# Shaping a nanobody against a DUF2249 domain

The target is a DUF2249 domain-containing protein from Pseudomonadota.

Target sequence: MNNSHPHILLDVRGLEAPEPLERVLDALAVLPLGQRLCMLIDREPHPLYGILDNNHFQYQVATLPDHRYQILIWHKD

Starting nanobody: QVQLQESGGGLVQAGGSLRLSCAASGSTIDIVLSTWYRQAPGKQREWVATMTSGGIKQYASSVEGRFTLSRDNAKNTVYLQMNSLKPEDTAVYYCNLKSLTRGYWGQGTQVTVSS

Predicted complex (target, then binder):
């Protein structure tokens, strides 16, 4: 079974601080165990990574053309 | 139960400085974002500055270079140092602390900058 496709999409491109962080945290608060959040953002969200590490999430970062980033996030368990 | 208390507001002349404090008490909570907002009479609430639990800071362009966030973990307190204040900075300043599950707001502290 192919698990490469995101289950839940969060597009925060074009949004100014602090809205991308607020929206991703709101989405993570309701993210079901076993599902993935795919965040699309137009600059690397360095402030997010420490939060994810400390709160038992795993993530994968993909750099896309034109300074776009895709961050896949899911619960570690 | 978490309680927030903002303090440090007041009346100051243009060019002056104030240090706002946002003290959290009542329980151990895992705060991931600390944010200051402000609201002037008759205007929408405006984002001022945000700090992550990892210490990364972001500022609104209108305050960058003049305002500085910091935190004292031993006192469970977030500070906003406001320098070179302008009449445009006059507002009620609100502290927002956010965990992964909850957001907490203080009651606000008034800052008035006279010309």
């Amino acid at each position: 079974m192919n698990n490469s496709h995101p289950h839940i999409l969060l597009d925060v491109r074009g949004l100014e601080a602090p809205e991308p962080l607020e929206r991703v945290l709101d989405a993570l608060a309701v993210l079901p165990l076993g599902q993935r959040l795919c965040m699309l953002i137009d600059r690397e969200p360095h402030p997010l990574y420490g939060i994810l590490d400390n709160n038992h999430f795993q993530y994968q970062v993909a750099t896309l053309p034109d300074h776009r980033y895709q961050i896949l996030i899911w619960h570690k368990d | 139960q978490v309680q927030l208390q903002e303090s440090g507001g007041g009346l100051v002349q243009a060019g002056g400085s104030l240090r706002l404090s946002c003290a959290a008490s009542g329980s151990t909570i895992d705060i991931v974002l600390s944010t200051w907002y402000r609201q002037a009479p008759g205007k929408q609430r405006e984002w001022v500055a945000t700090m992550t639990s990892g210490g990364i800071k972001q500022y609104a362009s209108s305050v960058e270079g003049r305002f500085t966030l910091s935190r004292d973990n031993a006192k469970n307190t977030v500070y906003l140092q406001m320098n070179s204040l302008k009449p445009e900075d006059t507002a009620v300043y609100y502290c927002n602390l956010k965990s992964l599950t909850r957001g907490y707001w203080g009651q606000g502290t008034q800052v008035t900058v006279s010309s």

The nanobody's CDR1 residues Val32 and Leu33 cover a helical patch formed by target Leu21, Leu25 and Ile51, while CDR2 rests against target Pro47 and Ile51. CDR3 reaches target Asp26 and Asn55. In the framework, Trp47 lies on target Ala17 and Pro18, and Tyr37 hydrogen-bonds to target Glu22.

All structures and binding changes here are computed, not measured. Numbering is sequential along each chain, without an antibody scheme. Swaps are in the nanobody, and each candidate is built on and compared with the reference, the best design so far.

## The loops over the target's helices

Is predicted binding preserved, improved or reduced following V32P+L100D? Val32 touches target Leu25 and Ile51, and Leu100 touches target Asn55.

Result: Reduced. No reliable pose emerges. Proline may distort CDR1, or aspartate may be costly to bury.

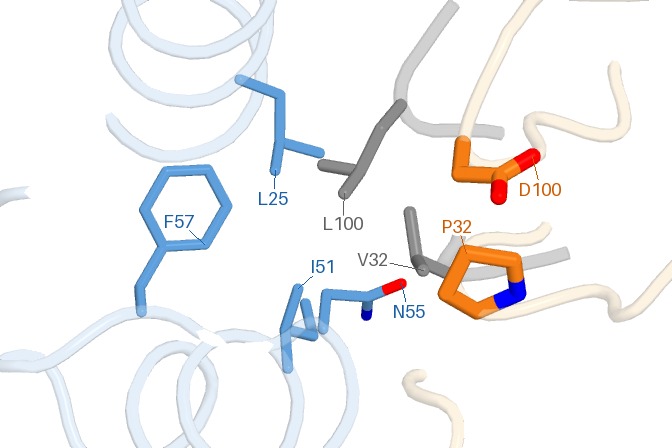
V32P+L100D overlaid on the reference pose near target Leu25, Ile51 and Asn55, with old side chains gray, new ones orange and target residues blue. Dashes in these pictures mark polar contacts in a single prediction; some don't hold up in repeat predictions, and the text doesn't count them.

Does G103H favour predicted binding or disfavour it? Gly103, in CDR3, has no lasting target contact.

Result: Neither, it seems. Histidine only grazes target Asp26, and the reference stays.

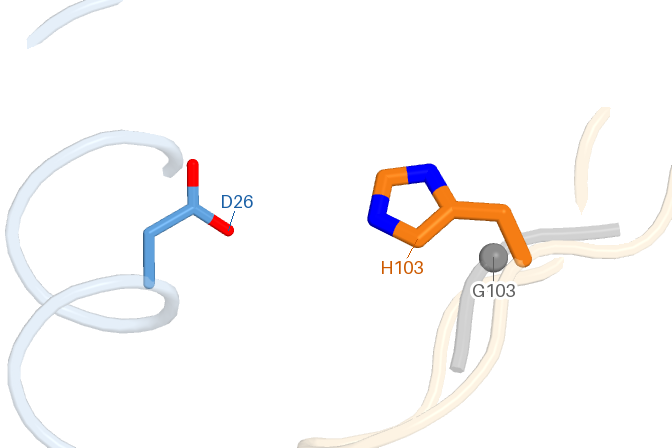
G103H beside target Asp26.

Would L100R make a stronger or a weaker candidate? Leu100 rests on target Asn55.

Result: Weaker, by prediction. The pose becomes uncertain, perhaps because a charge sits poorly beside the hydrophobic patch.

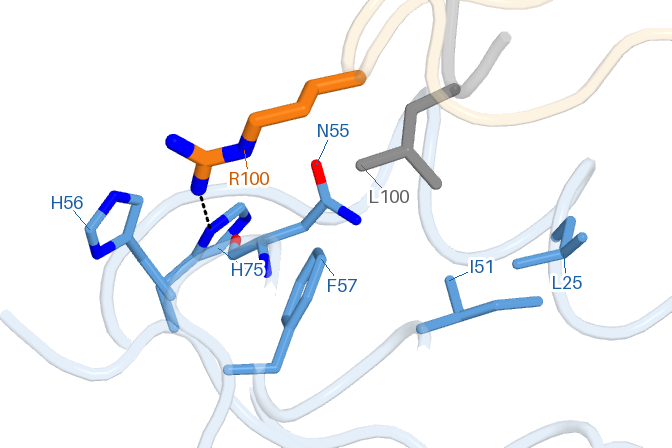
L100R with target Leu25, Ile51, Asn55 and Phe57.

Is L33G deleterious to modelled binding? Leu33 lies against target Leu21 and Leu25.

Result: Yes, deleterious. The model finds no dependable placement. Glycine probably leaves both leucines uncovered and loosens the loop.

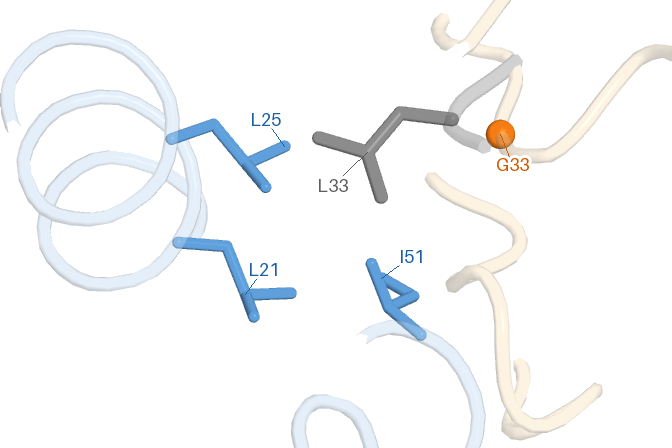
L33G overlaid on the reference pose near target Leu21 and Leu25.

Does T52I preserve, improve or reduce expected binding? Thr52, in CDR2, meets target Pro47 and Ile51.

Result: Roughly preserves it. Isoleucine, also branched near the backbone, keeps both contacts and adds target Leu21 without clear benefit. Threonine stays.

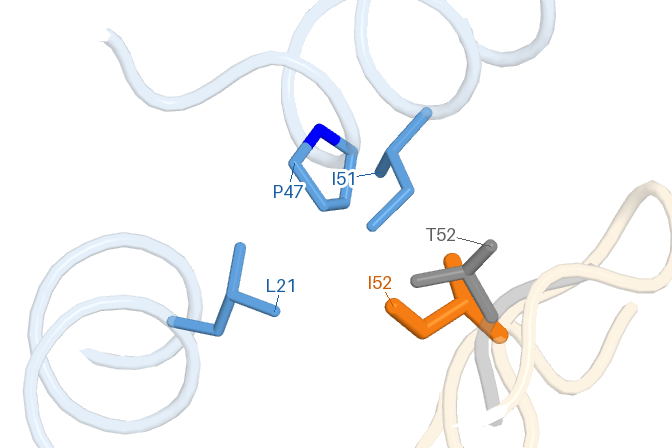
T52I with target Leu21, Pro47 and Ile51.

Does G103T favour or disfavour computed binding? The glycine has no steady partner on the target.

Result: Favours it, and this becomes the reference. Threonine has no steady partner either, so contacts do not explain the gain.

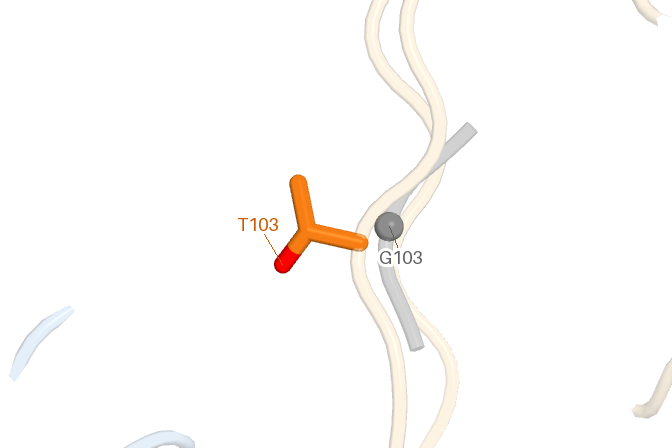
G103T, with no target residue close enough to draw.

Would L33P+L100Q be a stronger or a weaker candidate? Leu33 covers target Leu21 and Leu25, while Leu100 now meets target Asn55 and Phe57.

Result: Much weaker, the model suggests, with no trustworthy pose. Two hydrophobic contacts are disturbed together, so neither swap can be singled out.

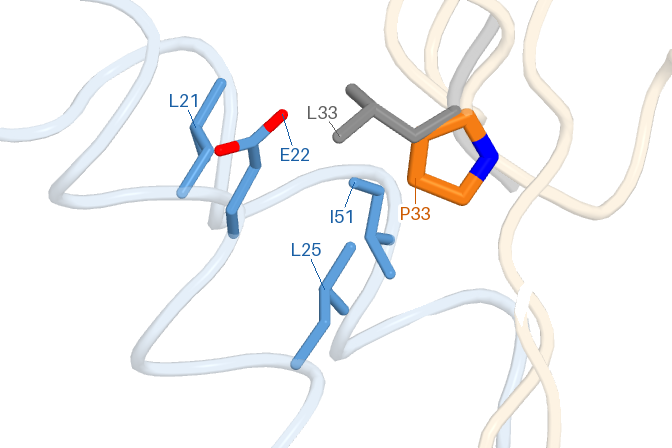
L33P overlaid on the reference pose near target Leu21 and Leu25.

Is L100F deleterious to predicted binding? Leu100 touches target Asn55 and Phe57.

Result: No; it is highly advantageous and is carried forward. Phenylalanine keeps both contacts and adds target Leu25, Leu28 and Ile51, while nanobody Lys98 gains packing against target Glu22. The ring appears to fill a hydrophobic space between the helices that leucine only partly occupies.

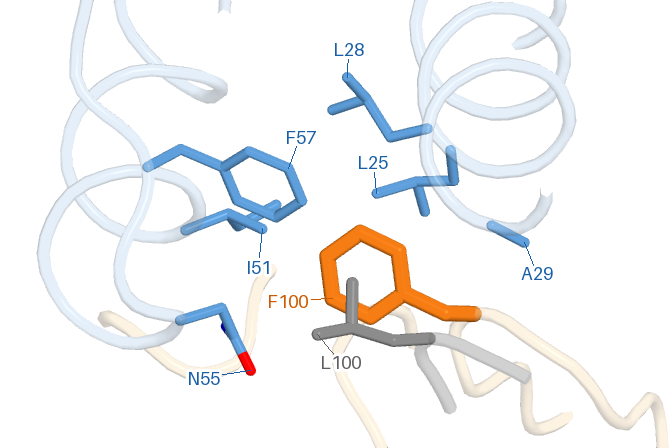
L100F among target Leu25, Leu28, Ile51, Asn55 and Phe57.

## CDR2 and the neighbouring loops

Is modelled binding preserved, improved or reduced following T50V? Thr50, in CDR2, just brushes target Pro18.

Result: Greatly reduced, although valine packs more fully on Pro18. Contacts do not explain this; the threonine hydroxyl may have a structural role.

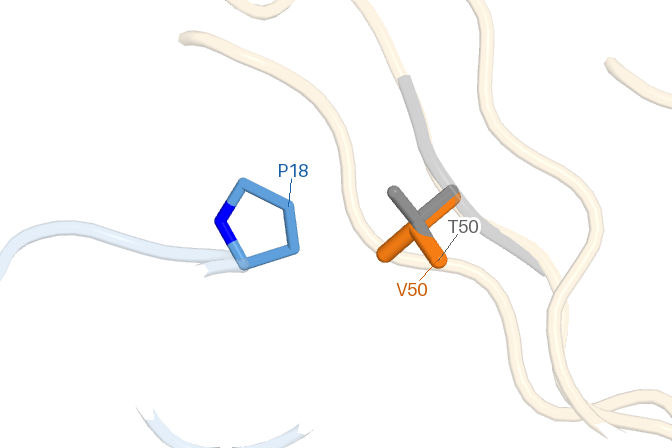
T50V beside target Pro18.

Does V32M+L33F+K98M favour expected binding or disfavour it? Val32 and Leu33 cover the hydrophobic patch. Lys98 lies along target Glu22 and Leu25 and forms a salt bridge with target Asp26.

Result: Strongly disfavours it. No convincing pose remains. Methionine cannot form the salt bridge, and the larger CDR1 residues may crowd the patch.

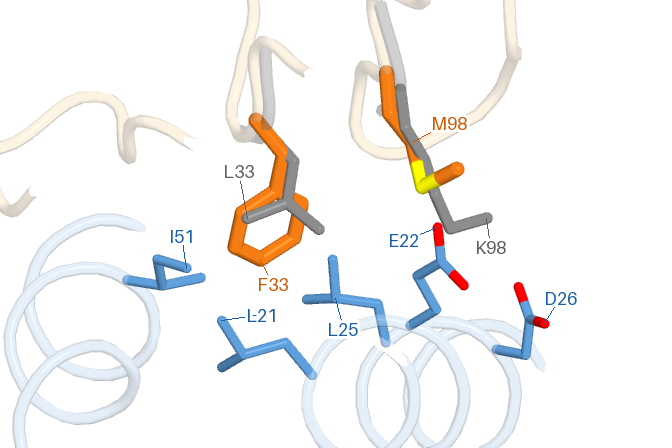
L33F and K98M overlaid on the reference pose near target Leu21, Glu22, Leu25 and Asp26.

Would V32W+L33Y+I56L give a stronger or a weaker candidate? Val32 and Leu33 share target Leu25, and Ile56 rests on target Pro47.

Result: Far weaker, by prediction. The placement is unreliable. Two adjacent aromatics may be too bulky, though Leu56 could also contribute.

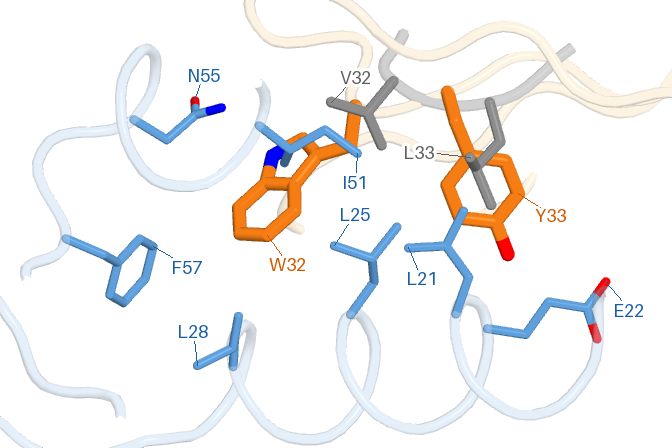
V32W and L33Y with target Leu21, Leu25 and Ile51.

Is L33S+S53D+I56V deleterious to computed binding? Leu33 meets target Leu21 and Leu25, Ser53 grazes target Ile51, and Ile56 meets target Pro47.

Result: Yes, severely. Ser33 only skims Leu25, and Lys98 loses its packing on target Glu22. Val56 retains Pro47, while Asp53 brushes target Gly50, Ile51, Asn54 and Asn55. Lost hydrophobic cover is a plausible cause, though not isolated.

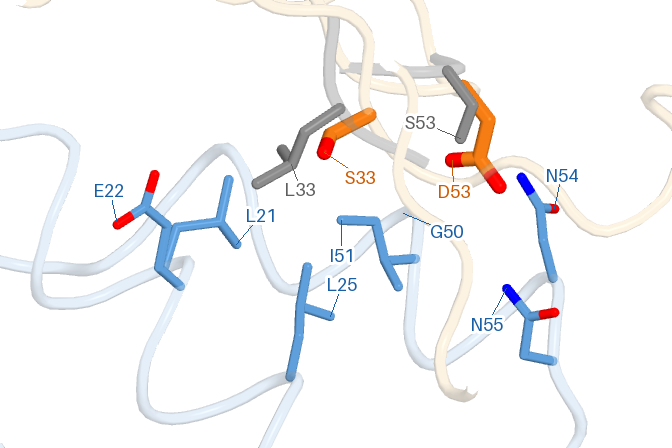
L33S and S53D with target Leu21, Leu25, Ile51 and Asn54.

Is predicted binding preserved, improved or reduced following G54D+Q58E? In CDR2, Gly54 makes no lasting contact and Gln58 touches target Pro47.

Result: Improved, and both swaps join the reference. Asp54 packs against target Gly50, and Glu58 keeps Pro47. No new salt bridge appears; the added packing may help, but the credit belongs to the pair.

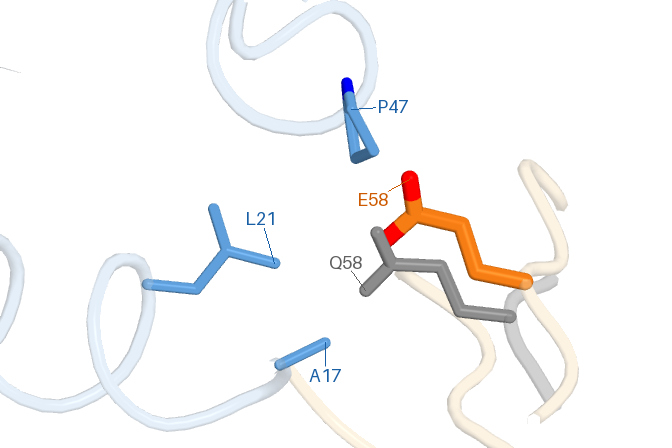
Q58E with target Ala17, Leu21 and Pro47.

## The hydrophobic patch and its polar rim

Does K98R favour or disfavour modelled binding? Lys98 packs against target Glu22 and Leu25 and pairs with target Asp26.

Result: Disfavours it. Arginine retains Leu25 and the salt bridge but loses Glu22, suggesting a poorer fit in these surroundings.

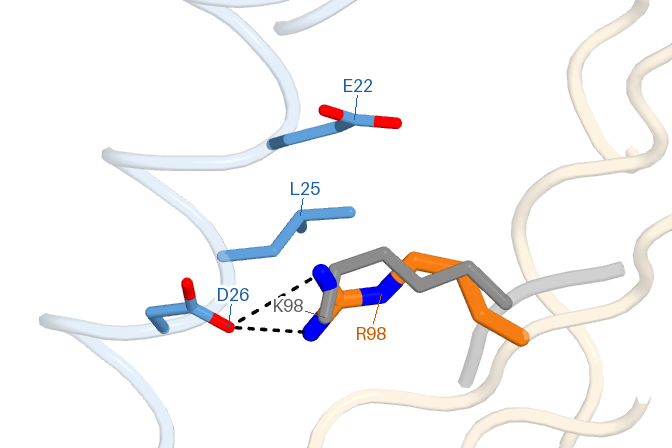
K98R with target Glu22, Leu25 and Asp26.

Would L33V be a stronger or a weaker candidate? Leu33 spans target Leu21 and Leu25.

Result: Weaker, the prediction says. Valine reaches only Leu21, and Lys98 loses its packing on target Glu22. Length evidently matters alongside hydrophobicity.

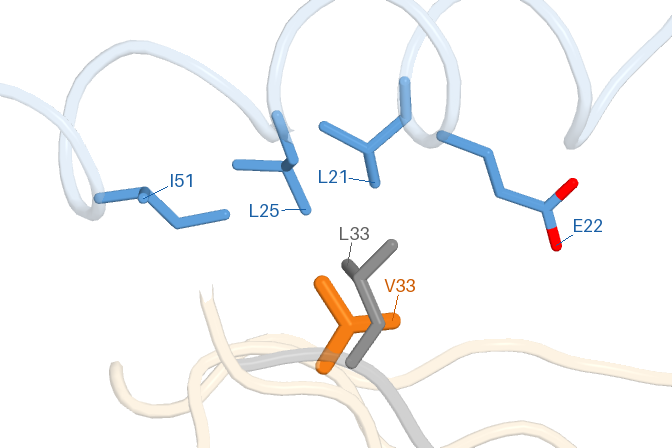
L33V with target Leu21, Glu22 and Leu25.

Is F100L deleterious to expected binding? Phe100 contacts target Leu25, Leu28, Asn55 and Phe57.

Result: Yes, very. Leucine keeps only Asn55 and Phe57. Nanobody Tyr37 and Glu58 also lose their packing on target Pro18 and Pro47, respectively, suggesting that the ring steadies the wider interface.

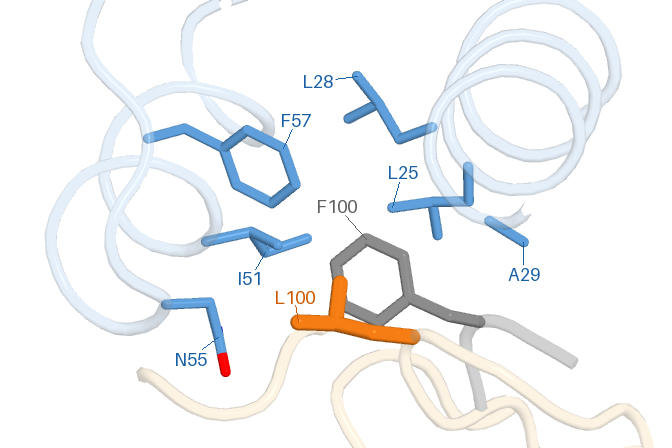
F100L with target Leu25, Leu28, Asn55 and Phe57.

Does T50S+D54S preserve, improve or reduce computed binding? Thr50 grazes target Pro18, and Asp54 rests on target Gly50.

Result: Reduces it. Ser50 still grazes Pro18, while Ser54 trades the Gly50 packing for a hydrogen bond to target Asn54. That bond apparently cannot offset what the two swaps remove.

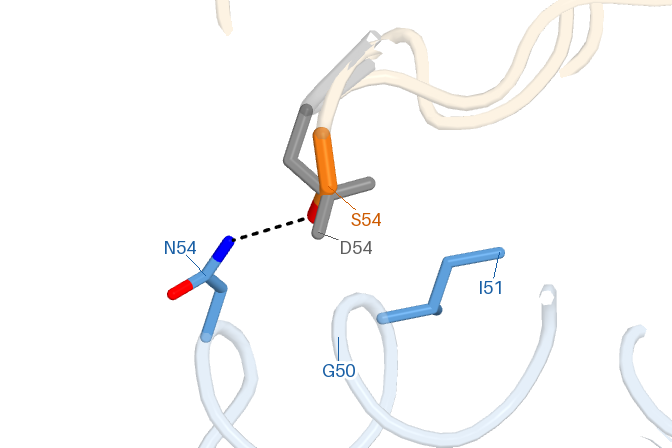
D54S with target Gly50, Ile51 and Asn54.

Does I29R+K98R+T103H favour predicted binding or disfavour it? Ile29, in CDR1, and Thr103 lack steady contacts; Lys98 meets target Glu22, Leu25 and Asp26.

Result: Favours it, and all three are carried forward. Arg98 forms salt bridges with Glu22 and Asp26, hydrogen-bonds to the Glu22 backbone and keeps Leu25. His103 brushes both acids, while Arg29 has no steady contact. Phe100 gains target Ala29, but Val32 loses Leu25 and Tyr37 loses its bond to Glu22. Since K98R alone lowers predicted binding, arginine's fit probably depends on the accompanying swaps.

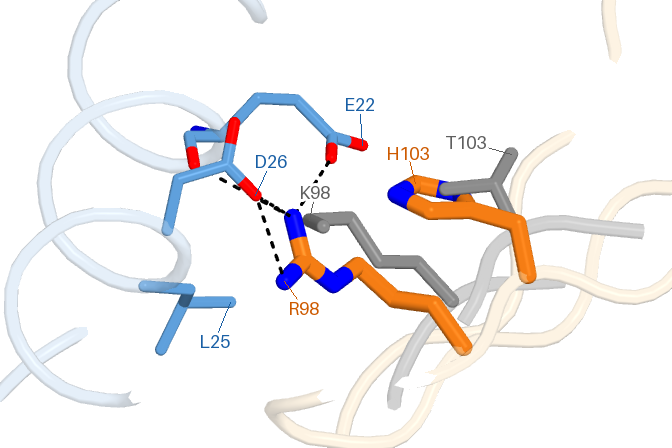
K98R and T103H with target Glu22, Leu25 and Asp26.

Would L33Y+T52L make a stronger or a weaker candidate? Leu33 covers target Leu21 and Leu25, and Thr52 meets target Pro47 and Ile51.

Result: Much weaker, as modelled. Tyr33 keeps both leucines, and it and His103 hydrogen-bond to target Glu22. However, Arg98 loses its backbone bond, Leu52 misses Ile51, and Glu58 leaves Pro47. The new bonds may come at the expense of a better fit.

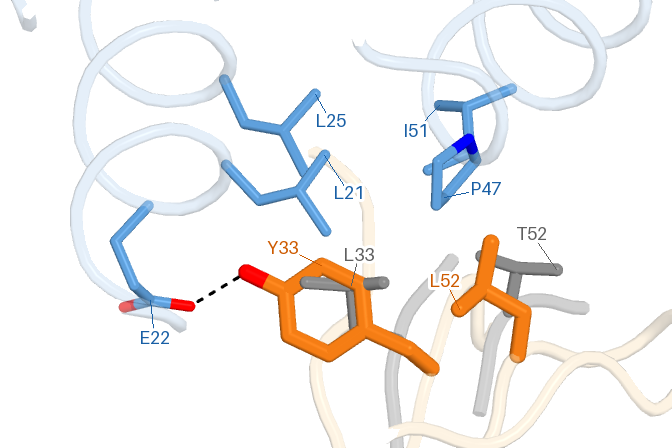
L33Y+T52L with target Leu21, Glu22, Leu25, Pro47 and Ile51.

## What this target wants

The best design carries I29R+G54D+Q58E+K98R+L100F+G103H. It is predicted to bind far better than the start, with a confidently modelled interface.

Final nanobody: QVQLQESGGGLVQAGGSLRLSCAASGSTRDIVLSTWYRQAPGKQREWVATMTSDGIKEYASSVEGRFTLSRDNAKNTVYLQMNSLKPEDTAVYYCNLRSFTRHYWGQGTQVTVSS

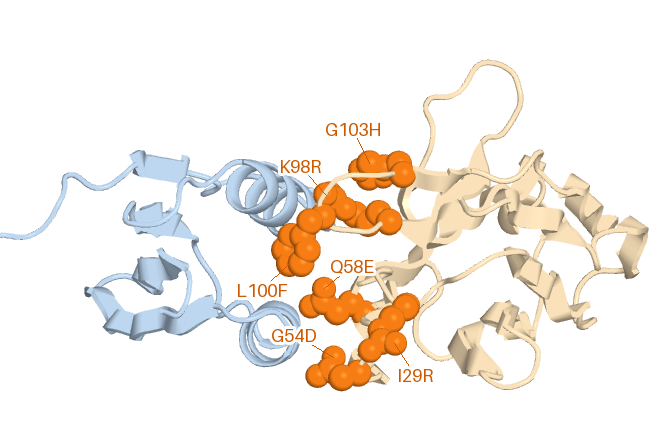
The final complex, with the target pale blue, the nanobody pale orange and side chains that differ from the start as orange spheres.

The predictions favour hydrophobic anchors of the right size. Nanobody Phe100 is the clearest, lying among target Leu25, Leu28, Ala29, Ile51, Asn55 and Phe57. Leu33 spans target Leu21 and Leu25, and every candidate replacing it fares worse. Val32 covers target Ile51, and Trp47 covers target Ala17 and Pro18.

At the rim, they favour a positive residue at nanobody position 98 facing target Glu22 and Asp26, with arginine preferred only alongside Arg29 and His103. In CDR2, they favour keeping Thr50, threonine or isoleucine at 52, and the Asp54 and Glu58 pair, with Ile56 on target Pro47.

They argue against a smaller or charged residue at 100, a shorter one at 33, and valine at 50. Combinations putting proline or bulky aromatics at 32 or 33 also fare poorly, and extra contacts alone do not ensure better predicted binding.